# Substitutions in a nanobody designed against a bacterial DUF4214 protein

The target is a bacterial DUF4214 domain-containing protein.

Target sequence: MKSALDEQIREFSPVDGSFLPLEGYFEEAFSSADPSEYYDAIFNLFERFPDDDGAGVFWSALHGMEAVGGYEEKLLAYFQRYPSEMTRTMLRRIRNSGVKQIGTTTIEGLL

Starting nanobody, numbered sequentially along the chain: DVQLQASGGGSVQAGGSLRLSCVASQNLPSLSYLGWYRQVPGSQRERVALIVFSYINYAGSVEGRFTISRDNAKNSIYLQMNNLKPEDSAVYYCRAESRDEYWGQGTQVTVSS

Co-folded model of the target and the binder:
């Protein structure tokens, strides 16, 4: 059974172009016992807004996932299915940190 | 544009304590990533501690000895460093990030035995 927070992230749609309500959802997700339970909802959000960074709000989720870790295999899967600005940015940041592969996939070849 | 000013470094004997401070020029709550890094000559900068929302994480080498915190009212980030060891000697940099990243200019910590 998905949590209400998971559904709030998955179902989010901006009103008057505002992504600000997501900050509260992300704060709740990254304060939870296991933030990684929300990674699919966050990547789904990035897919729904593939050319957007949420007026910067999506960066809070990016930083949360980078801080917690354990996102790289999911990032790769979502990027290969449907690239988005945020997933591409996350791959570039992994590459810039000196990491060349996720699993058996070379990051440079994707970018 | 955000400017970060790091301070609080100095020389201390092993076992001692120091508290580093980093003052942001404005609006600390709008920065989704806050962290402390350190660097010795000839090595890459390494992350020591971070805060994202209420999530806090430390490098294993400092866990239990260092504490990162923030005071939003003062636009400040802190690193309390206890039980310092010679291997903690480095230049310490604060970092803050939103869409853009911002770095302090560094403060030297030297721990002598």
């Amino acid at each position: 059974m998905k949590s209400a927070l998971d559904e709030q992230i998955r179902e989010f749609s901006p009103v008057d172009g505002s992504f600000l309500p997501l900050e509260g959802y992300f704060e709740e997700a990254f304060s939870s016992a296991d933030p990684s339970e929300y990674y699919d909802a966050i990547f789904n959000l990035f897919e729904r807004f593939p050319d957007d960074d949420g007026a910067g709000v999506f960066w809070s989720a990016l930083h949360g996932m980078e801080a917690v870790g354990g996102y790289e295999e999911k990032l790769l899967a979502y990027f290969q299915r449907y690239p988005s600005e945020m997933t591409r940015t996350m791959l570039r940041r992994i590459r810039n940190s000196g990491v060349k592969q996720i699993g058996t996939t070379t990051i440079e070849g994707l970018l | 544009d955000v400017q970060l000013q790091a301070s609080g470094g100095g020389s201390v004997q092993a076992g001692g304590s120091l508290r580093l401070s980093c003052v942001a020029s404005q609006n600390l709550p709008s920065l989704s990533y806050l962290g402390w890094y350190r660097q010795v000559p000839g090595s890459q900068r390494e992350r020591v501690a971070l805060i994202v929302f209420s999530y806090i994480n430390y490098a294993g080498s400092v866990e239990g000895r260092f504490t990162i915190s923030r005071d939003n009212a003062k636009n400040s980030i802190y690193l309390q460093m206890n039980n310092l060891k010679p291997e903690d000697s480095a230049v310490y940099y604060c970092r803050a990030e939103s869409r853009d990243e911002y770095w302090g200019q560094g403060t030297q910590v030297t721990v002598s035995s």

All structures and binding changes here are predicted by a computational model, not measured.

## 1. Y55I

The binder's Tyr55, in CDR2, rests against the target's Ala67 and Val68. Does Y55I help or harm binding?

It helps, the model predicts, and is carried forward. Ile55 keeps both contacts and adds the target's Phe30, so a compact, branched side chain probably fits this hydrophobic patch better. The binder's Asn57 gains a hydrogen bond to the Ala67 backbone and its Arg95 leaves the target's like-charged Arg93, although its Leu50 and Val52 lose some packing.

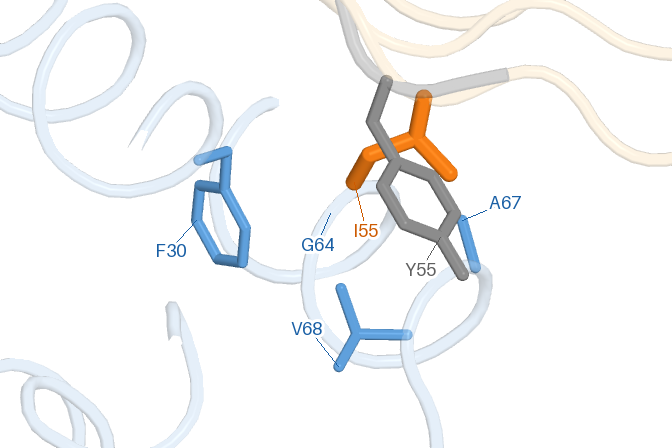
Y55I, with the old side chain gray, the new one orange, and the target's Phe30, Gly64, Ala67 and Val68 blue. The close-ups each come from a single predicted structure, whose polar contacts are dashed; a bond that most other predictions lack is treated as absent in the text.

## 2. P29S

The binder's Pro29, in CDR1, has no steady hold on the target. Is P29S bad news for binding?

No, the prediction is neutral, and Pro29 stays. Serine makes no lasting contact either.

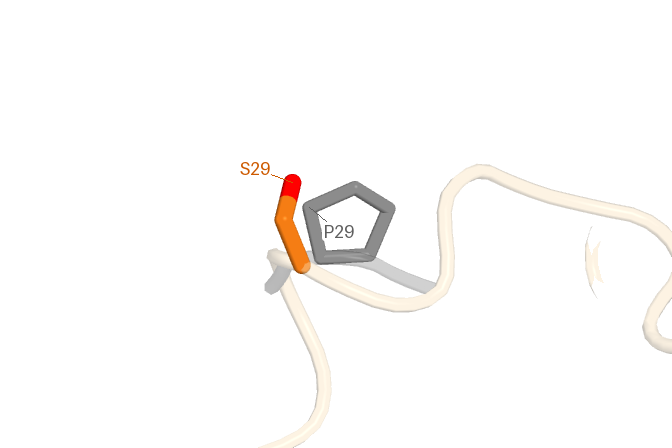
P29S, with no target residue near enough to draw.

## 3. S54R+I55L

In CDR2, the binder's Ser54 hydrogen-bonds to the target's Ser31, while Ile55 meets Phe30, Ala67 and Val68. Tighter or looser after S54R+I55L?

Looser, as modelled, so neither is kept. Arg54 touches Ser31 without the hydrogen bond, and Leu55 only grazes the hydrophobic patch. Leucine's different branching may fit less well, but either substitution could be responsible.

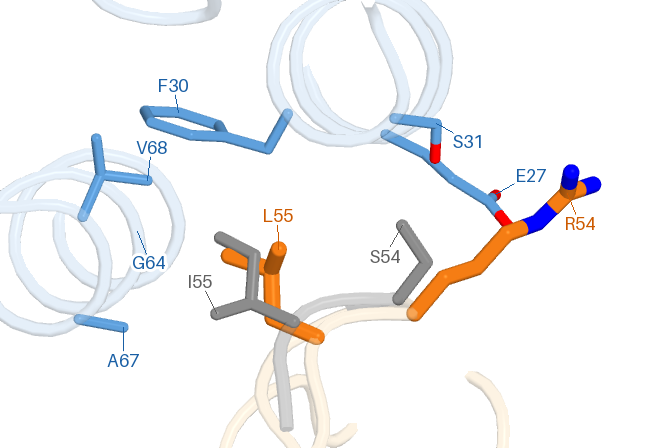
S54R+I55L near the target's Glu27, Phe30, Ser31, Ala67 and Val68.

## 4. E97I+R99Y

In CDR3, the binder's Glu97 hydrogen-bonds to the target's His63 and forms a salt bridge with Arg93. Its Arg99 pairs with the target's Asp53 and lies against Trp59. Does E97I+R99Y help or harm?

It harms predicted binding greatly and is dropped. The model finds no reliable placement for the mutant. Removing both salt-bridging charges is a plausible cause.

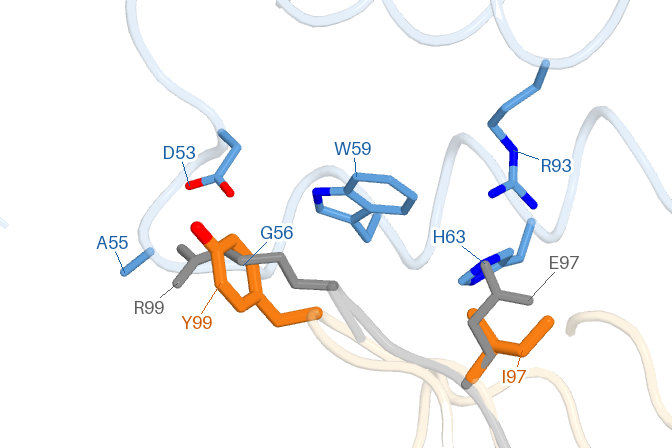
E97I+R99Y laid onto the earlier pose, near the target's Asp53, Trp59, His63 and Arg93.

## 5. Y33T+N57Y

The binder's Tyr33 leans on the target's His63, and Asn57 bonds to the Ala67 backbone. Is Y33T+N57Y bad news?

Yes, predicted binding suffers, and the pair is discarded. Thr33 hydrogen-bonds to His63, and Tyr57 trades its backbone bond for packing against Ala67 and Val68. The binder shifts, and its Ser32 loses the target's Ser60 and His63. The new contacts apparently fail to make up for the old.

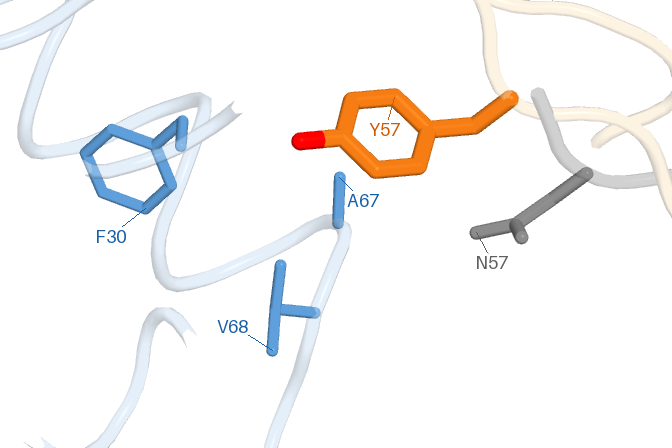
N57Y beside the target's Phe30, Ala67 and Val68.

## 6. S32Y+E97N

The binder's Ser32 sits against the target's Ser60 and, like Glu97, hydrogen-bonds to His63. Tighter or looser after S32Y+E97N?

Far looser, by prediction, and both are rejected. The binding arrangement becomes uncertain. Tyrosine may crowd serine's small space, and neutral asparagine cannot form the salt bridge to the target's Arg93.

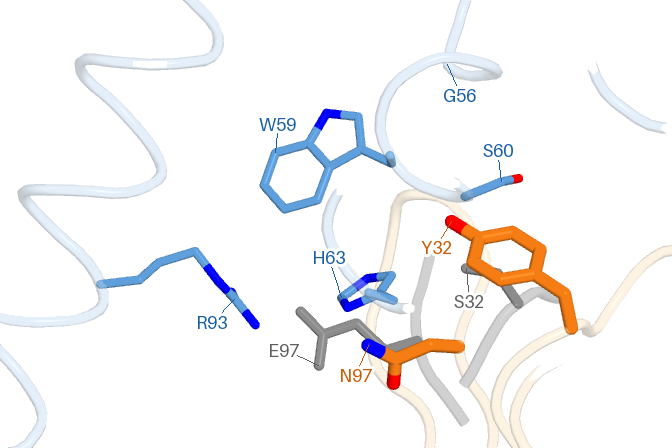
S32Y+E97N near the target's Trp59, Ser60, His63 and Arg93.

## 7. P29S+I55Y

The binder's Pro29 makes no steady contact, whereas Ile55 touches the target's Phe30, Ala67 and Val68. Does P29S+I55Y help or harm?

It harms computed binding and is set aside. Tyr55 misses Phe30, and the binder's Asn57 loses its backbone bond. Since P29S alone is neutral, the return to tyrosine is the likely cause.

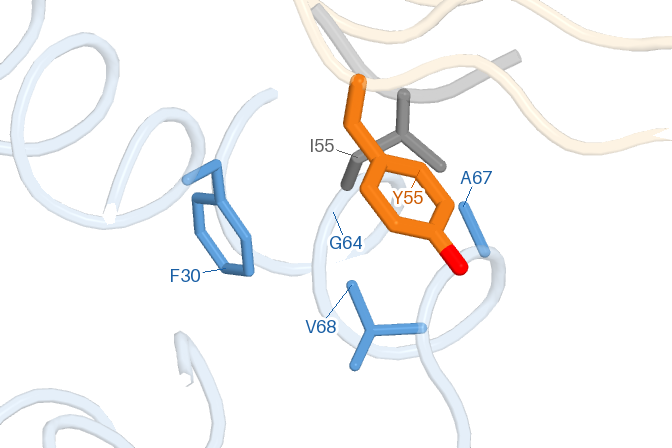
I55Y beside the target's Phe30, Gly64, Ala67 and Val68.

## 8. S54T+E97N

The binder's Ser54 bonds to the target's Ser31, and Glu97 engages His63 and Arg93. Is S54T+E97N bad news?

Yes, predicted binding falls steeply, so neither stays. The model cannot place this mutant with confidence. Threonine retains a hydroxyl, which makes the lost charge the stronger suspect, though the pair cannot settle it.

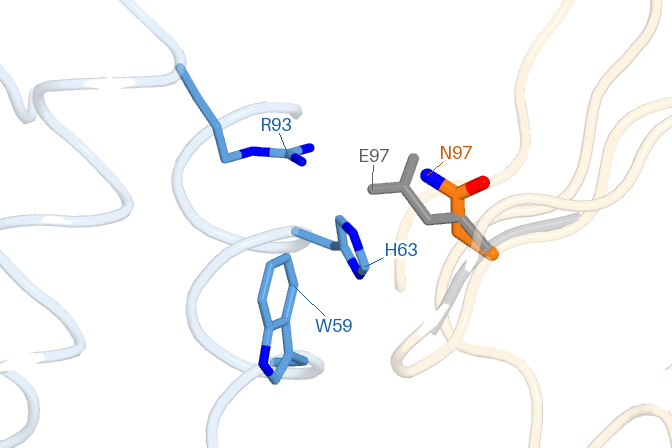
E97N laid onto the earlier pose, near the target's Trp59, His63 and Arg93.

## 9. L28I

The binder's Leu28, in CDR1, makes no lasting target contact. Tighter or looser after L28I?

Neither, really, in the model, and Leu28 remains. Isoleucine is similarly hydrophobic and no more engaged with the target.

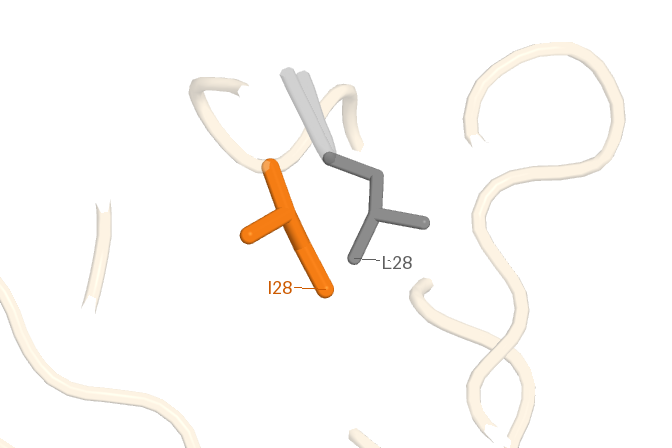
L28I, with no target residue close enough to show.

## 10. S32G+R99A

The binder's Ser32 touches the target's Ser60 and His63, while Arg99 meets Asp53 and Trp59. Does S32G+R99A help or harm?

It harms, according to the prediction, and is dropped. Gly32 loses its contacts, and Ala99 still touches Trp59 but cannot pair with Asp53. The missing hydrogen bond and salt bridge may both contribute.

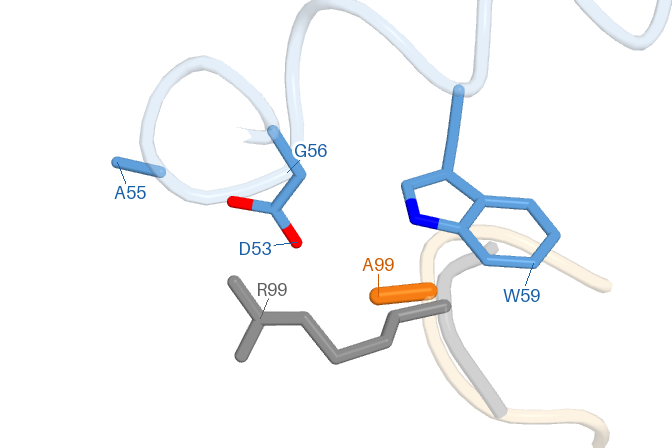
R99A beside the target's Asp53, Ala55, Gly56 and Trp59.

## 11. S32T+I55G

The binder's Ser32 bonds to the target's His63, and Ile55 covers the patch around Phe30. Is S32T+I55G bad news?

Yes, expected binding suffers badly, and the mutant is discarded. No dependable pose emerges. Glycine has no side chain to cover the patch, and threonine's extra methyl may crowd position 32.

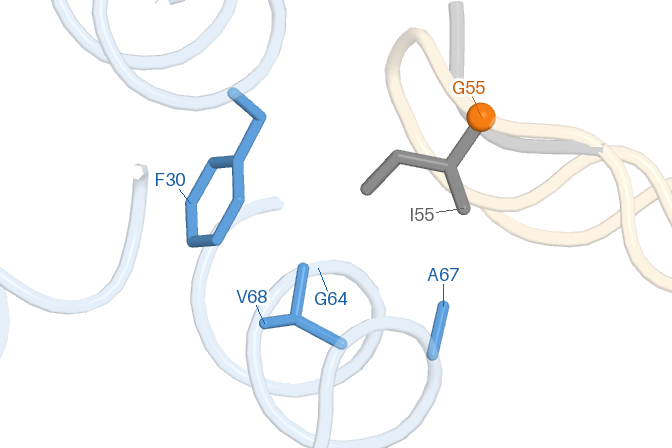
I55G laid onto the earlier pose, near the target's Phe30, Gly64, Ala67 and Val68.

## 12. I55P

The binder's Ile55 nestles against the target's Phe30, Ala67 and Val68. Tighter or looser after I55P?

Looser, the model says, so isoleucine stays. Pro55 has no steady contact, and the binder shifts, bringing its Leu31 onto the target's Phe26 and Phe30 while its Ser32 loses hold. Proline probably lacks the reach and may distort CDR2.

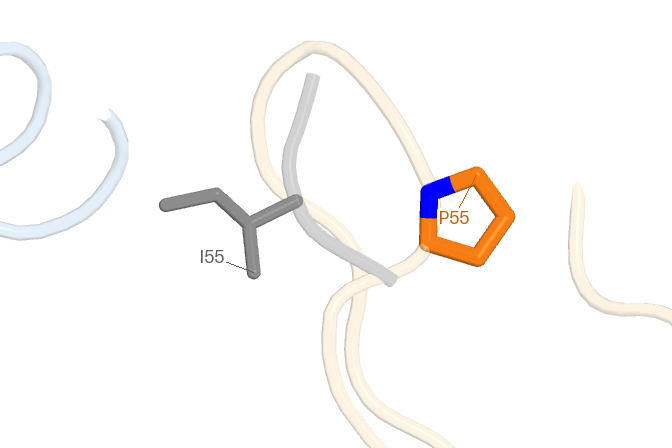
I55P, with the old binder laid onto the new pose and no target residue near enough to draw.

## 13. F53M+R99F

The binder's Phe53, in CDR2, lies among the target's Phe26, Glu27, Phe30 and Ser60. Its Arg99 meets Asp53 and Trp59. Does F53M+R99F help or harm?

It harms predicted binding severely and is rejected. Met53 keeps the same neighbors, and Phe99 touches the target's Gly56 and Trp59 without a salt bridge. The lost charge may matter, as may the loss of an aromatic ring beside two target phenylalanines.

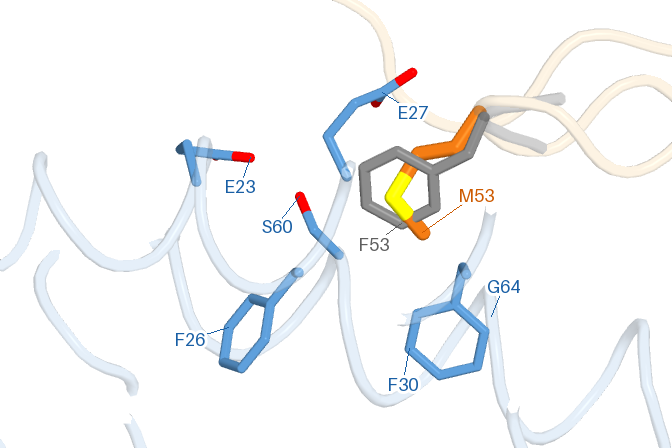
F53M among the target's Phe26, Glu27, Phe30 and Ser60.

## 14. E97T

The binder's Glu97 links the target's His63 and Arg93. Is E97T bad news?

Yes, computed binding drops sharply, and glutamate stays. This substitution alone leaves the model unsure where the binder sits. Threonine is shorter and uncharged, suggesting that the site needs glutamate's reach, its charge, or both.

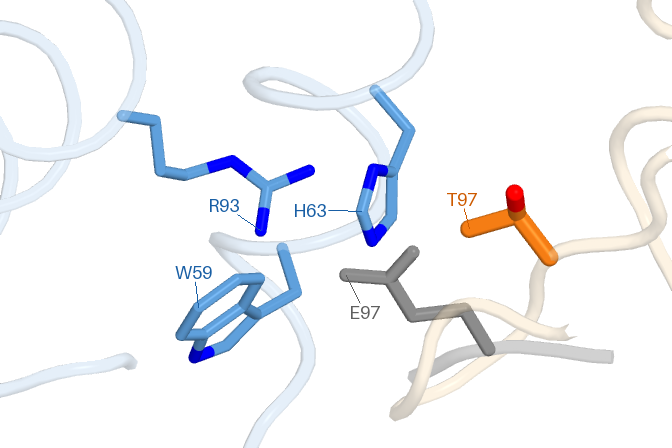
E97T near the target's Trp59, His63 and Arg93.

## 15. S30R+S98G

The binder's Ser30, in CDR1, has no steady contact, and Ser98, in CDR3, just brushes the target's Trp59 and His63. Tighter or looser after S30R+S98G?

Tighter, by prediction, and both join the best design so far. The contacts do not explain it: Arg30 finds no steady partner, Gly98 remains marginal, and the binder's Arg95 again approaches the target's like-charged Arg93.

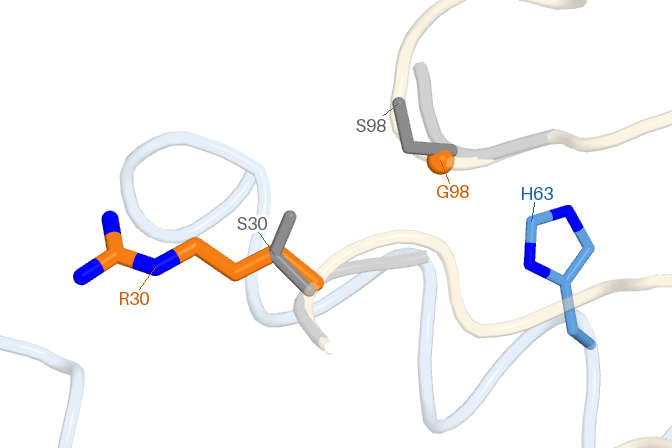
S30R+S98G, with the target's His63 drawn.

## 16. F53I+E97W

The binder's Phe53 sits by the target's Phe26 and Phe30, while Glu97 holds His63 and Arg93. Does F53I+E97W help or harm?

It does great harm in the model, and neither is kept. The mutant has no trustworthy pose. Losing glutamate could suffice, as E97T shows, so the effect of F53I is unknown.

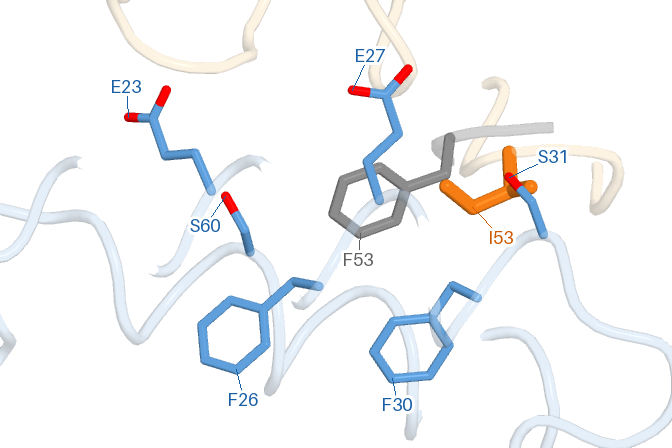
F53I near the target's Phe26, Glu27, Phe30 and Ser60.

## 17. L31F

The binder's Leu31, in CDR1, has no consistent target contact. Is L31F bad news?

No, predicted binding is about the same, and leucine remains. The larger ring finds no steady partner either.

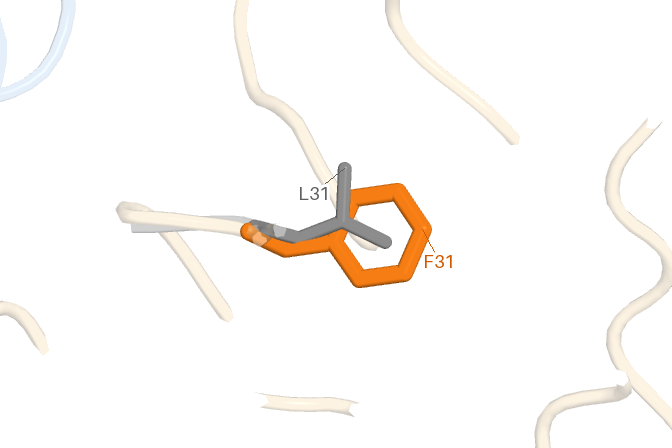
L31F, with no target residue within drawing range.

## 18. Y33S+N57K

The binder's Tyr33 rests on the target's His63, and Asn57 bonds to the Ala67 backbone. Tighter or looser after Y33S+N57K?

Tighter, the model predicts, and both are kept. Ser33 still touches His63, Lys57 preserves the backbone bond, and the binder's Arg30 now reaches the target's Leu20. That added contact may help, but neither substitution can be credited separately.

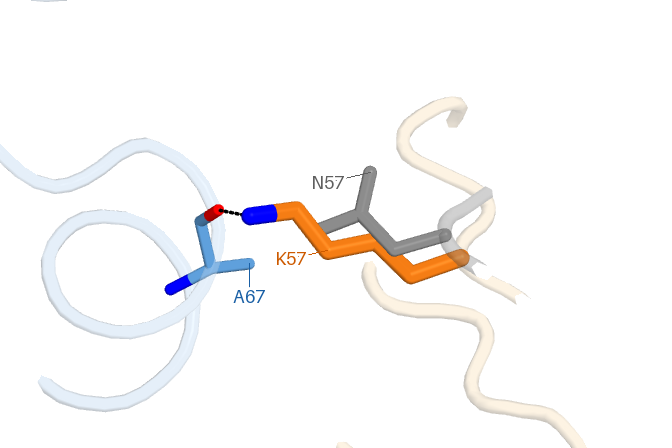
N57K beside the target's Ala67.

## What does this target want from a binder?

The best design overall carries S30R+Y33S+Y55I+N57K+S98G. It is predicted to bind far better than the starting nanobody, with a confidently modelled interface.

Final sequence: DVQLQASGGGSVQAGGSLRLSCVASQNLPRLSSLGWYRQVPGSQRERVALIVFSIIKYAGSVEGRFTISRDNAKNSIYLQMNNLKPEDSAVYYCRAEGRDEYWGQGTQVTVSS

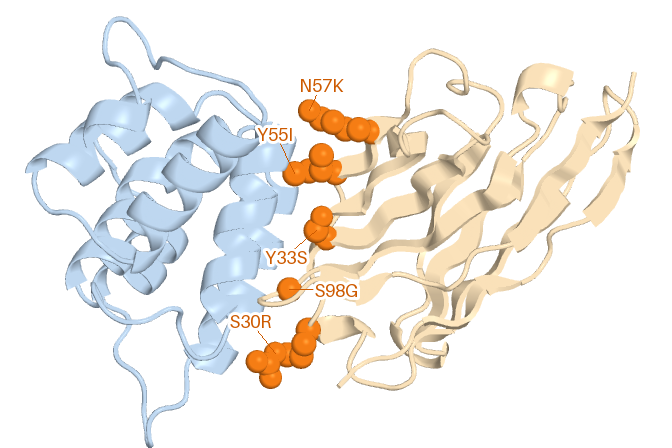
The final complex, with the target pale blue, the binder pale orange, and side chains that differ from the start as orange spheres.

The predictions favor a hydrophobic CDR2 against the target's helices, with Ile55 on Phe30, Ala67 and Val68. The binder's Phe53 adds packing against the target's Phe26 and Phe30, and its Lys57 bonds to the Ala67 backbone.

They also favor complementary charges in CDR3: Glu97 for the target's His63 and Arg93, and Arg99 for Asp53 and Trp59. In CDR1, small, polar Ser32 suits the target's Ser60 and His63, while position 33 needs no aromatic ring. Support for Ser32, Phe53 and Arg99 is less direct, since each changes only in pairs.

The models argue against replacing the binder's Glu97, putting tyrosine or proline at position 55, or trading salt bridges for hydrophobic bulk. The single substitutions at binder positions 28, 29 and 31 offer no predicted gain.